Mutating an antibody against YjbR

The target is the YjbR protein from Acidobacteriaceae.

Target sequence: MTNTEAIERFRRIALGLPGAAEGSHAGAADFRVNDRIFVTLAYAARNQGTLKLTLKQQADFLAERSDIFEAVHGGWGRMGMTLIRLDADEDILSGAITTAYRNVVSKAATKRRAAKK

Starting antibody Fv, numbered sequentially along each chain: VH: DVQLQESGPSLVKPSQTLSLTCSVTGDSITSEFWSWIRKFPGNRLEYMGYVLNKENTFYNPSLKSRISITRDTSKNQYYLDLNSVTTEDTATYYCANWLLDYWGQGTLVTVSA VL: DIVLTQSPATLSVTPGNSVSLSCRASQSGFILLHWYQQKSHESPRLLIKYASESVSGIPSRFRGRGRGTRFRLSINSVETEDFGMYFCQQTYGGFTTFGGGTKLEIK

Here is the predicted structure of the unmutated complex.
């Protein structure tokens, strides 16, 4: 699989999720739900996608497949930003992208319901 | 507090369309994605699909073209239509949000001649 | 599609004892795995999210573990109110599937 093919697969999986839309930041594609980024292609030149994960999820993913996942270096990584190889098996890629997506949807719902109270 | 309530017929004849309504209170239906799930006799759960809007729906492939999930934002309701039912569609039907952390009470629908 | 296989199908336990329920996924991938309880005549209730994260209002005797394709729900010191059905659930590419369930019943 070429890097271009891997990028397009990442894009297709991200945009296949409910209400997902493509955006751009600093010249790189990002993917949003409710106008909040859940994954990006900022590291696509390195054959990596970027996932917004919780620290617990990051730790779990790294413990299972450190050959596929890597924490972003520095403060973003310490906040849960996690890299995934774009050439990972599709079920792993889809599961990881869906995890990041669900985090954003869940956080937005919690915030909206709290504001109504 | 988000609350969901299913309504519709409890008895449907084979070959007819099963039509159910989910009424949502405590939140706007436009703020989330909304699901239908059913539980068969024998306690097996089946995820049927979700809706956000006309362009953003998902249907379980096992239900193929028999299923339609739609919404009416002015009534804050969403709907299940299941065509050409058979006795194997007898189940308790639940509405729930996509996250599956809020569920309706469920409504038993029996498909019988 | 990802198939979730729960075992055992039925588990008989005396209140006060501890139990463990298993859920196995058919594929080696990352799975958003959640656990639900359903008592007779009630709707499913979320017990554990993301394999091991606690849910507000759920007793601490419910604990989840696992990664990869193998997951477990533990119930320490089972209480009479715990009897009922338990389901694992996952979402893959926007599609949700459930395990076949484990019935927890009094011995």
């Amino acid at each position: 699989m070429t890097n271009t093919e891997a990028i397009e697969r990442f894009r297709r999986i991200a945009l296949g999720l409910p209400g997902a839309a493509e955006g751009s930041h600093a010249g790189a594609a990002d993917f949003r739900v409710n106008d909040r980024i859940f994954v990006t292609l900022a590291y696509a030149a390195r054959n990596q996608g970027t996932l917004k994960l919780t620290l617990k999820q990051q730790a779990d993913f790294l413990a299972e497949r450190s050959d596929i996942f890597e924490a972003v270096h520095g403060g973003w990584g310490r906040m849960g930003m996690t890299l995934i190889r774009l050439d990972a098996d599709e079920d792993i890629l889809s599961g990881a992208i869906t995890t990041a997506y669900r985090n954003v949807v869940s956080k937005a719902a919690t915030k909206r319901r709290a504001a109504k109270k | 507090d988000v609350q969901l309530q299913e309504s519709g017929p409890s008895l449907v004849k084979p070959s007819q369309t099963l039509s159910l309504t989910c009424s949502v209170t405590g939140d706007s239906i436009t703020s989330e994605f909304w699901s239908w799930i059913r539980k068969f006799p024998g306690n097996r759960l089946e995820y049927m699909g979700y809706v956000l809007n006309k362009e953003n729906t998902f249907y379980n492939p096992s239900l193929k073209s028999r299923i339609s999930i739609t919404r009416d934002t002015s009534k804050n309701q969403y709907y299940l239509d299941l065509n050409s039912v058979t006795t194997e569609d007898t189940a308790t039907y639940y509405c729930a949000n996509w996250l599956l952390d809020y569920w309706g009470q469920g409504t038993l629908v029996t498909v019988s001649a | 599609d990802i198939v979730l296989t729960q075992s055992p199908a039925t588990l008989s336990v005396t209140p006060g004892n501890s139990v463990s329920l298993s859920c196995r996924a058919s594929q080696s991938g990352f799975i958003l795995l959640h656990w639900y309880q359903q008592k007779s005549h009630e709707s499913p209730r979320l017990l554990i999210k993301y394999a091991s994260e606690s849910v507000s209002g759920i007793p601490s005797r419910f604990r989840g573990r696992g990664r990869g394709t193998r997951f477990r729900l533990s119930i320490n010191s089972v209480e009479t109110e715990d009897f009922g059905m338990y389901f694992c659930q996952q979402t893959y590419g926007g599609f949700t599937t459930f395990g076949g369930g484990t019935k927890l019943e009094i011995k």

All structures and effects described here are computational predictions, and none comes from experiment.

Q: What does light S52A, in CDR-L2, do to the starting design?

A: The predicted effect is negative. Serine hydrogen-bonds to target Lys56, whereas alanine has no hydroxyl and makes no steady contact. A new backbone hydrogen bond from heavy Gly26 to target Lys116 apparently does not compensate. The starting design remains the baseline.

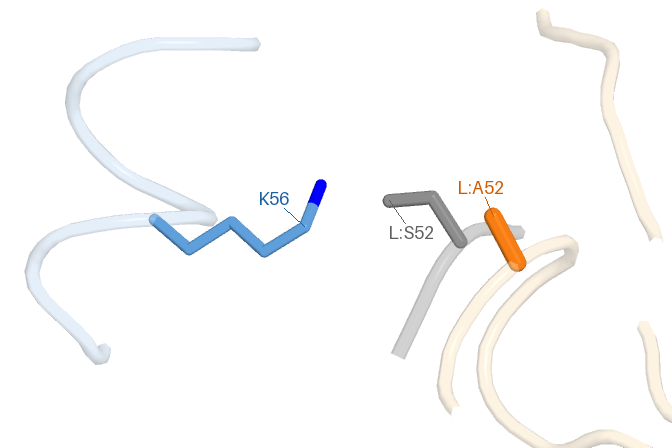
Light S52A beside target Lys56, with the old side chain gray, the new one orange and target residues blue. Only one of the repeated predictions is pictured each time, with dashes for its possible hydrogen bonds; the discussion ignores those that don't recur across predictions.

Q: How does light F30W, in CDR-L1, fare?

A: Its predicted effect is positive, making this the baseline. Both side chains lie against target Phe61, Phe69 and Ile92, but tryptophan gains Ala96 and gives up Glu64, Arg65 and Gly95. The larger ring may fill this hydrophobic patch better.

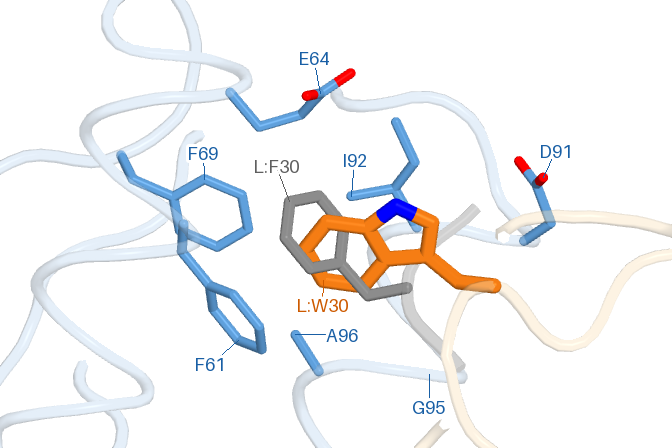
Light F30W with target Phe61, Phe69, Ile92 and Ala96.

Q: What about light Y92K, in CDR-L3?

A: This has a positive predicted effect and is carried forward. Tyrosine rests on target Ser94, which lysine only grazes, while heavy Phe33 picks up target Val105. The contacts do not clearly explain the gain, though a positive charge may suit the nearby target Glu90 and Asp91.

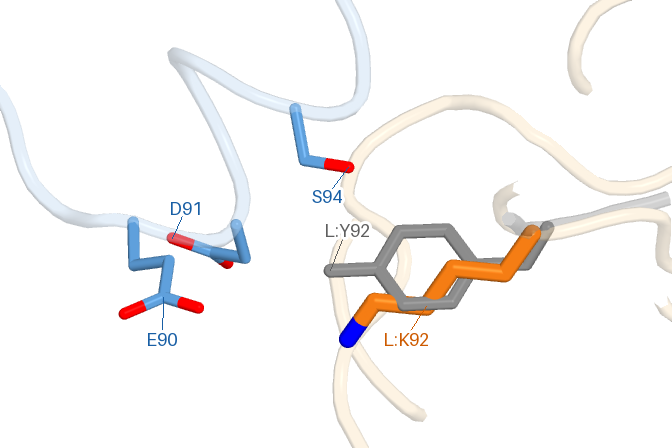
Light Y92K with target Glu90, Asp91 and Ser94.

Q: Suppose we now reverse an earlier mutation with light W30F?

A: The predicted effect is strongly negative, so tryptophan stays. Phenylalanine keeps target Phe61, Phe69 and Ile92 but loses Gly95, Ala96 and the hydrogen bond that tryptophan makes to Glu64 in this baseline. The antibody shifts, and light Ser28 lets go of target Asp91. Tryptophan seems to steady the pose in this background.

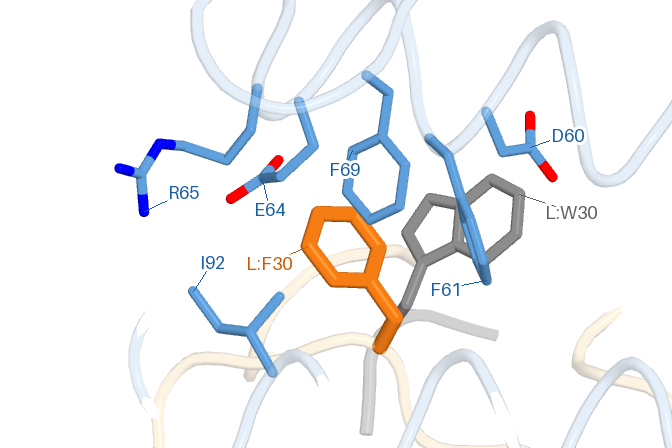
Light W30F with target Phe61, Glu64, Phe69 and Ile92, the old binder laid onto the new pose.

Q: What happens with heavy Y50I, in CDR-H2?

A: We get a strongly negative predicted effect and keep the baseline. Tyrosine lies against Pro18 in a target loop, a common pairing of aromatic ring and proline. With isoleucine the antibody cannot be placed reliably, so there are no new contacts to explain the loss.

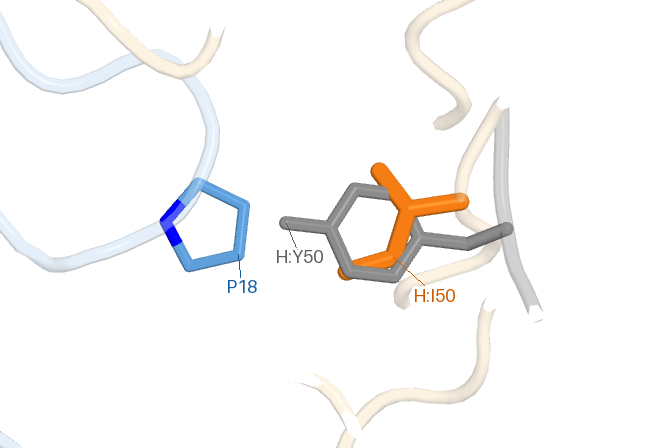
Heavy Y50I beside target Pro18.

Q: And heavy Y50E at the same position?

A: Here too the predicted effect is strongly negative, and tyrosine is retained. No dependable complex emerges. Target Pro18 offers a carboxylate no charged partner, which may contribute, although charge cannot explain the isoleucine result.

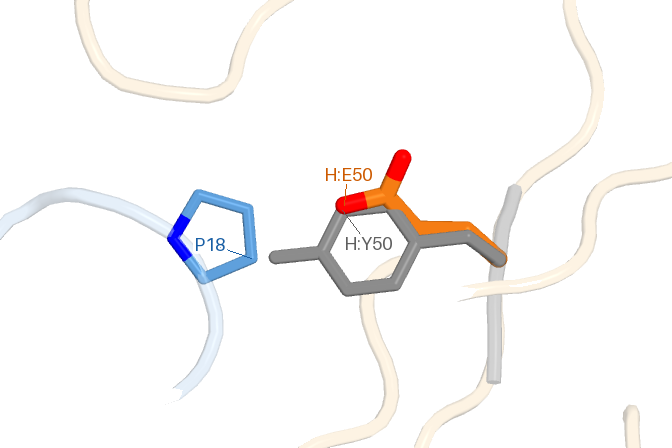
Heavy Y50E beside target Pro18, the mutant laid onto the earlier design's pose.

Q: What does heavy W98S do in CDR-H3?

A: The mutant is set aside, with a strongly negative predicted effect. Tryptophan spans target Pro18 and the helical residues Tyr101, Arg102 and Val105. Serine is probably too small to bridge loop and helix, and the pose becomes uncertain.

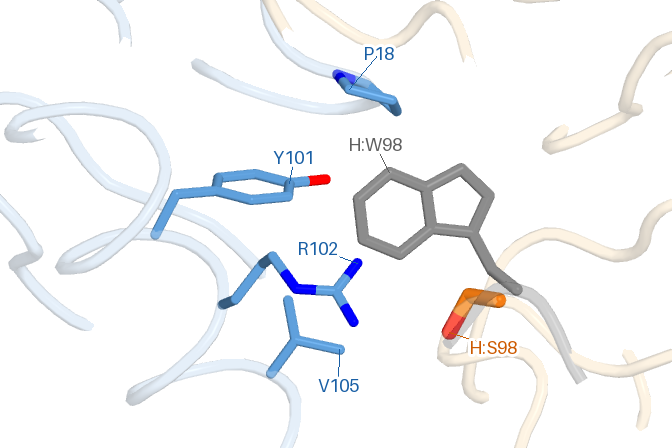
Heavy W98S with target Pro18, Tyr101, Arg102 and Val105.

Q: How about heavy W98D + light G29N?

A: The pair's predicted effect is strongly negative, and the baseline holds. Aspartate removes the same broad ring, while asparagine replaces a CDR-L1 glycine that brushes target Asp91 and Gly95. No reliable pose is found. Given the serine mutant, losing tryptophan could be enough, but the two mutations are not separated.

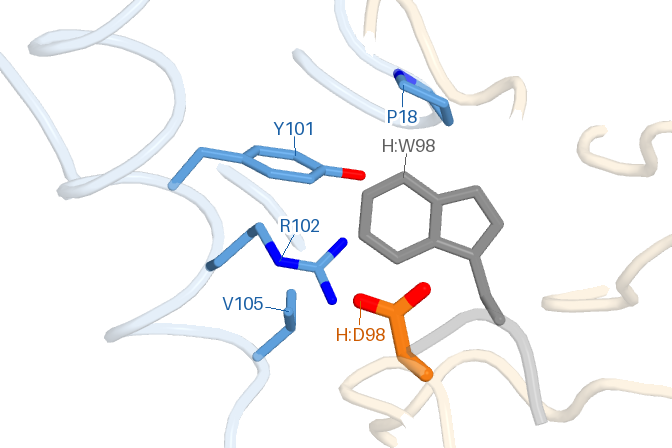
Heavy W98D with target Pro18, Tyr101, Arg102 and Val105.

Q: What follows from heavy S31G + light T91D?

A: Together they have a positive predicted effect and become the baseline. In CDR-H1, heavy Ser31 has no steady contact, whereas glycine hydrogen-bonds through its backbone to target Asn34. In CDR-L3, light Thr91 only skims target Thr98 and Arg102, whereas aspartate forms a salt bridge with that arginine. Glycine's flexibility and the charge pairing could both help, and neither is tested alone.

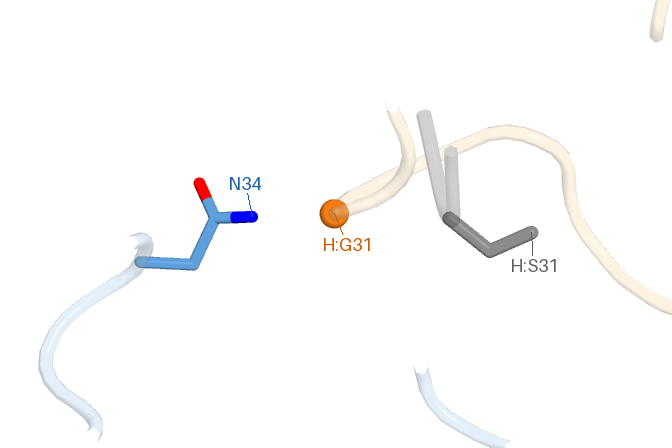
Heavy S31G beside target Asn34.

Q: What does light W30F do on this baseline?

A: This time the predicted effect is roughly neutral, and tryptophan is kept. Phenylalanine holds target Phe61, Phe69, Ile92 and Gly95 while losing Glu64 and Arg65. Meanwhile light Ile31 reaches target Phe61, and light Ser28 regains its hydrogen bond to target Asp91. The value of the larger ring evidently depends on the rest of the interface.

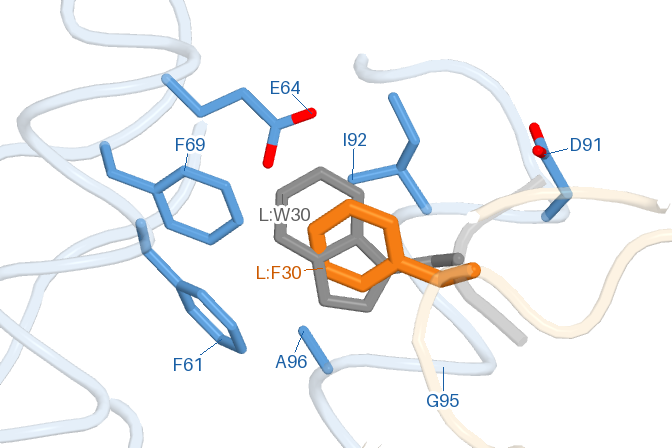
Light W30F with target Phe61, Glu64, Phe69, Ile92 and Gly95.

Q: Where does heavy F33L + light G29V take us?

A: To a new baseline, as the predicted effect is positive. In CDR-H1, leucine keeps phenylalanine's contact with target Pro18 but drops Val33 and Val105. Light Val29 has no steady contact, where glycine grazed target Asp91. Elsewhere, heavy Asn56 meets target Gly19, heavy Leu99 meets target Ser106, and light Ser28 hydrogen-bonds to target Asp91. The benefit may come from the loops settling differently, and cannot be assigned to either mutation.

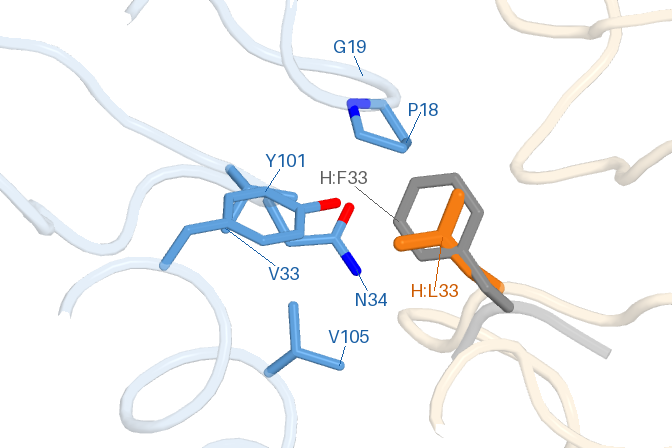
Heavy F33L with target Pro18, Val33 and Val105.

Q: What is the result of heavy Y50H?

A: The predicted effect is about neutral, leaving the baseline as it is. Histidine lies against target Pro18 as tyrosine does, so a smaller ring appears adequate here.

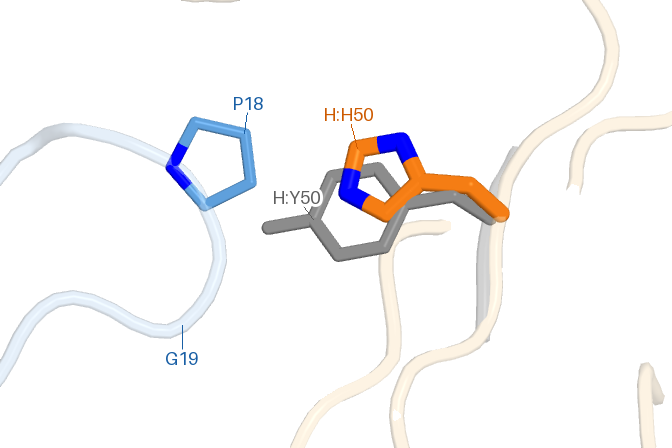
Heavy Y50H with target Pro18 and Gly19.

Q: And heavy E32K + heavy N56V?

A: Their predicted effect is negligible, and neither is adopted. Glutamate in CDR-H1 only brushes target Asn34 and Val105, while lysine rests on Ala109. In CDR-H2, valine takes over asparagine's contact with target Gly19. Neither position seems to need a specific polar partner, though opposing effects could cancel.

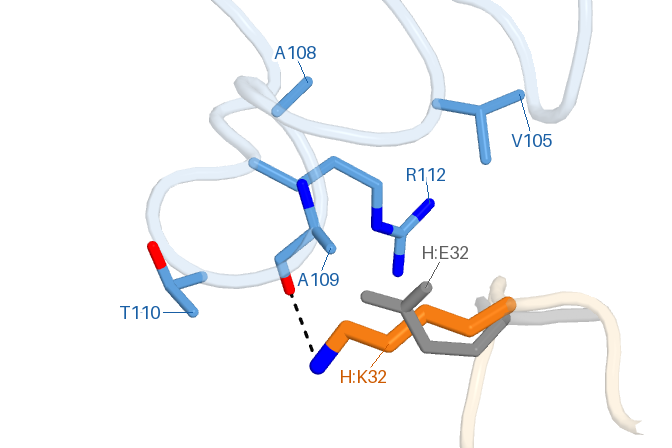
Heavy E32K with target Val105 and Ala109.

Q: What do we expect of heavy Y50V?

A: Its predicted effect is close to neutral, so tyrosine stays. Valine still touches target Pro18, heavy Phe58 joins it there, and the backbone of heavy Thr30 hydrogen-bonds to target Asn34. A ring is therefore not required in this baseline. The contrast with the chemically similar isoleucine may reflect the mutations adopted since then.

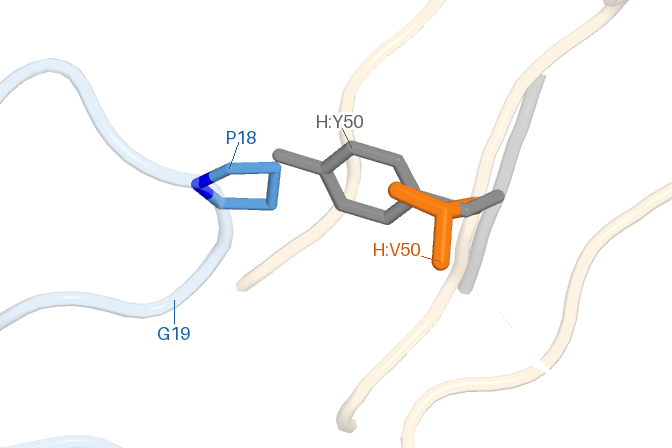
Heavy Y50V with target Pro18 and Gly19.

Q: What does light G94I do in CDR-L3?

A: A strongly negative predicted effect leaves glycine in place. Glycine sits just within reach of target Leu17, Pro18 and Thr98, and with isoleucine no trustworthy complex is found. A branched side chain may crowd that space, or the loop may need a backbone shape that favors glycine.

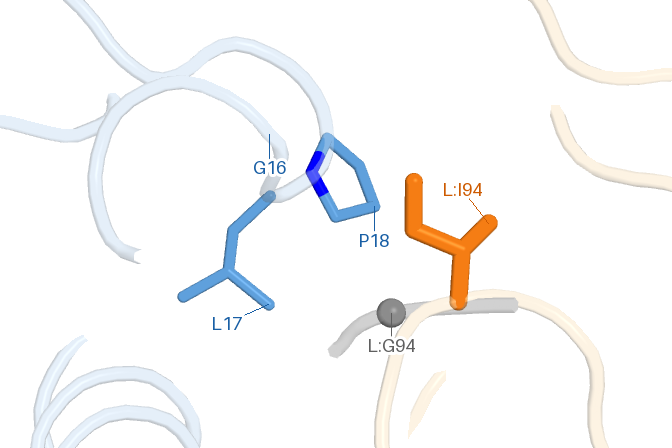
Light G94I with target Gly16, Leu17 and Pro18.

Q: How does heavy L99F + light F95R compare with the baseline?

A: The predicted effect is negative, and both are dropped. In CDR-H3, leucine fits against target Arg102, Val105 and Ser106, while phenylalanine loses Val105. In CDR-L3, arginine gives up phenylalanine's faint contact with target Gly16. A flat ring may suit the helix less well than leucine, but either mutation could be responsible.

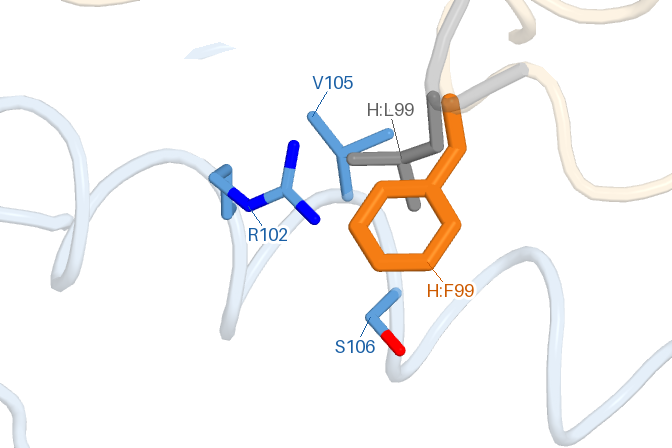
Heavy L99F with target Arg102, Val105 and Ser106.

Q: What about light K92L + light G94I?

A: For this pair the predicted effect is strongly negative, so the baseline stands. Light Lys92 now touches target Ser94 and forms a salt bridge with target Glu90, which leucine cannot make. The mutant has no reliable pose, but G94I does that by itself, so we learn little about leucine.

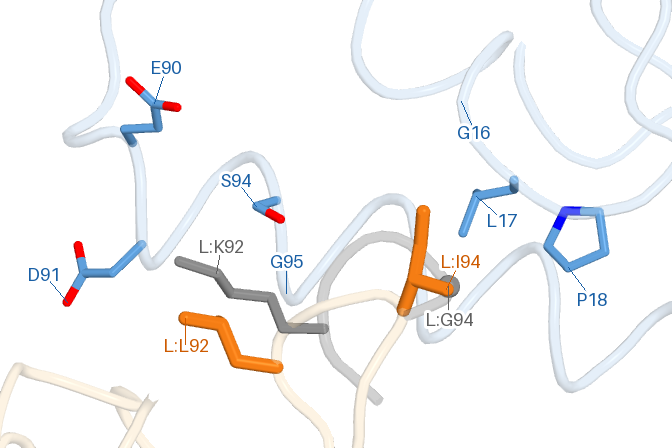
Light K92L + light G94I with target Leu17, Pro18, Glu90 and Ser94.

Q: What does light S28T do in CDR-L1?

A: The predicted effect is negative, and serine is retained. Both residues touch and hydrogen-bond to target Asp91, but with threonine light Trp30 loses its own contact with that aspartate. The extra methyl group may nudge the loop, although the contacts change too little to be sure.

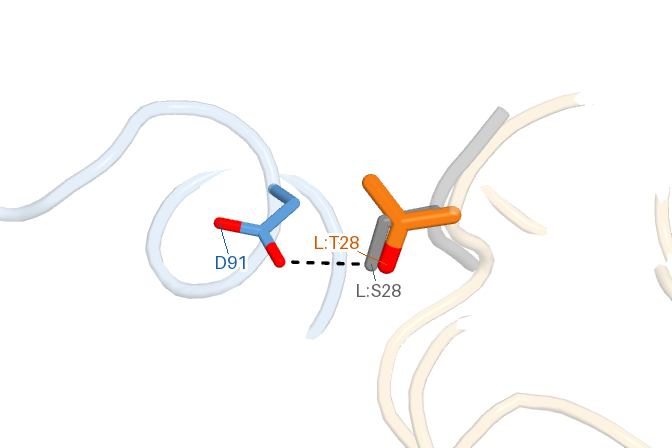
Light S28T beside target Asp91.

The best design carries heavy S31G + heavy F33L + light G29V + light F30W + light T91D + light Y92K. Its interface is confidently modelled, and the predicted effect relative to the start is strongly positive.

Final sequence: VH: DVQLQESGPSLVKPSQTLSLTCSVTGDSITGELWSWIRKFPGNRLEYMGYVLNKENTFYNPSLKSRISITRDTSKNQYYLDLNSVTTEDTATYYCANWLLDYWGQGTLVTVSA VL: DIVLTQSPATLSVTPGNSVSLSCRASQSVWILLHWYQQKSHESPRLLIKYASESVSGIPSRFRGRGRGTRFRLSINSVETEDFGMYFCQQDKGGFTTFGGGTKLEIK

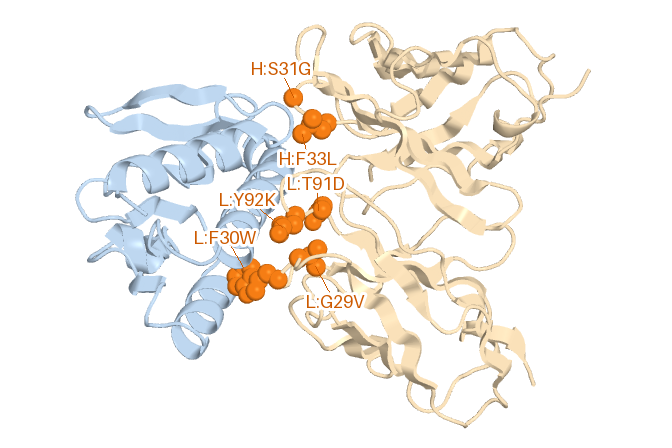
The final complex, with the target pale blue, the binder pale orange and side chains that differ from the start as orange spheres.

Q: What does this target want from a binder?

A: The predictions favor large aromatic side chains at two sites. Heavy Trp98 bridges target Pro18 and the helix bearing Tyr101 and Arg102, with heavy Leu99 alongside. Light position 30 covers target Phe61, Phe69 and Ile92, where tryptophan matches or beats phenylalanine.

Around these, they favor complementary polar groups: light Asp91 opposite target Arg102, light Lys92 near target Glu90, and light Ser28 at target Asp91. Glycine at heavy 31 and leucine at heavy 33 also belong to the best design, though, like light Asp91 and Val29, they are tested only in pairs.

The predictions argue against small polar residues at heavy 98, bulk such as isoleucine at light 94, threonine at light 28 and alanine at light 52. Heavy 50 accepts tyrosine, histidine or valine against target Pro18 in the best design, but isoleucine and glutamate fare badly in an earlier one, so a substitution is worth reassessing whenever the baseline changes.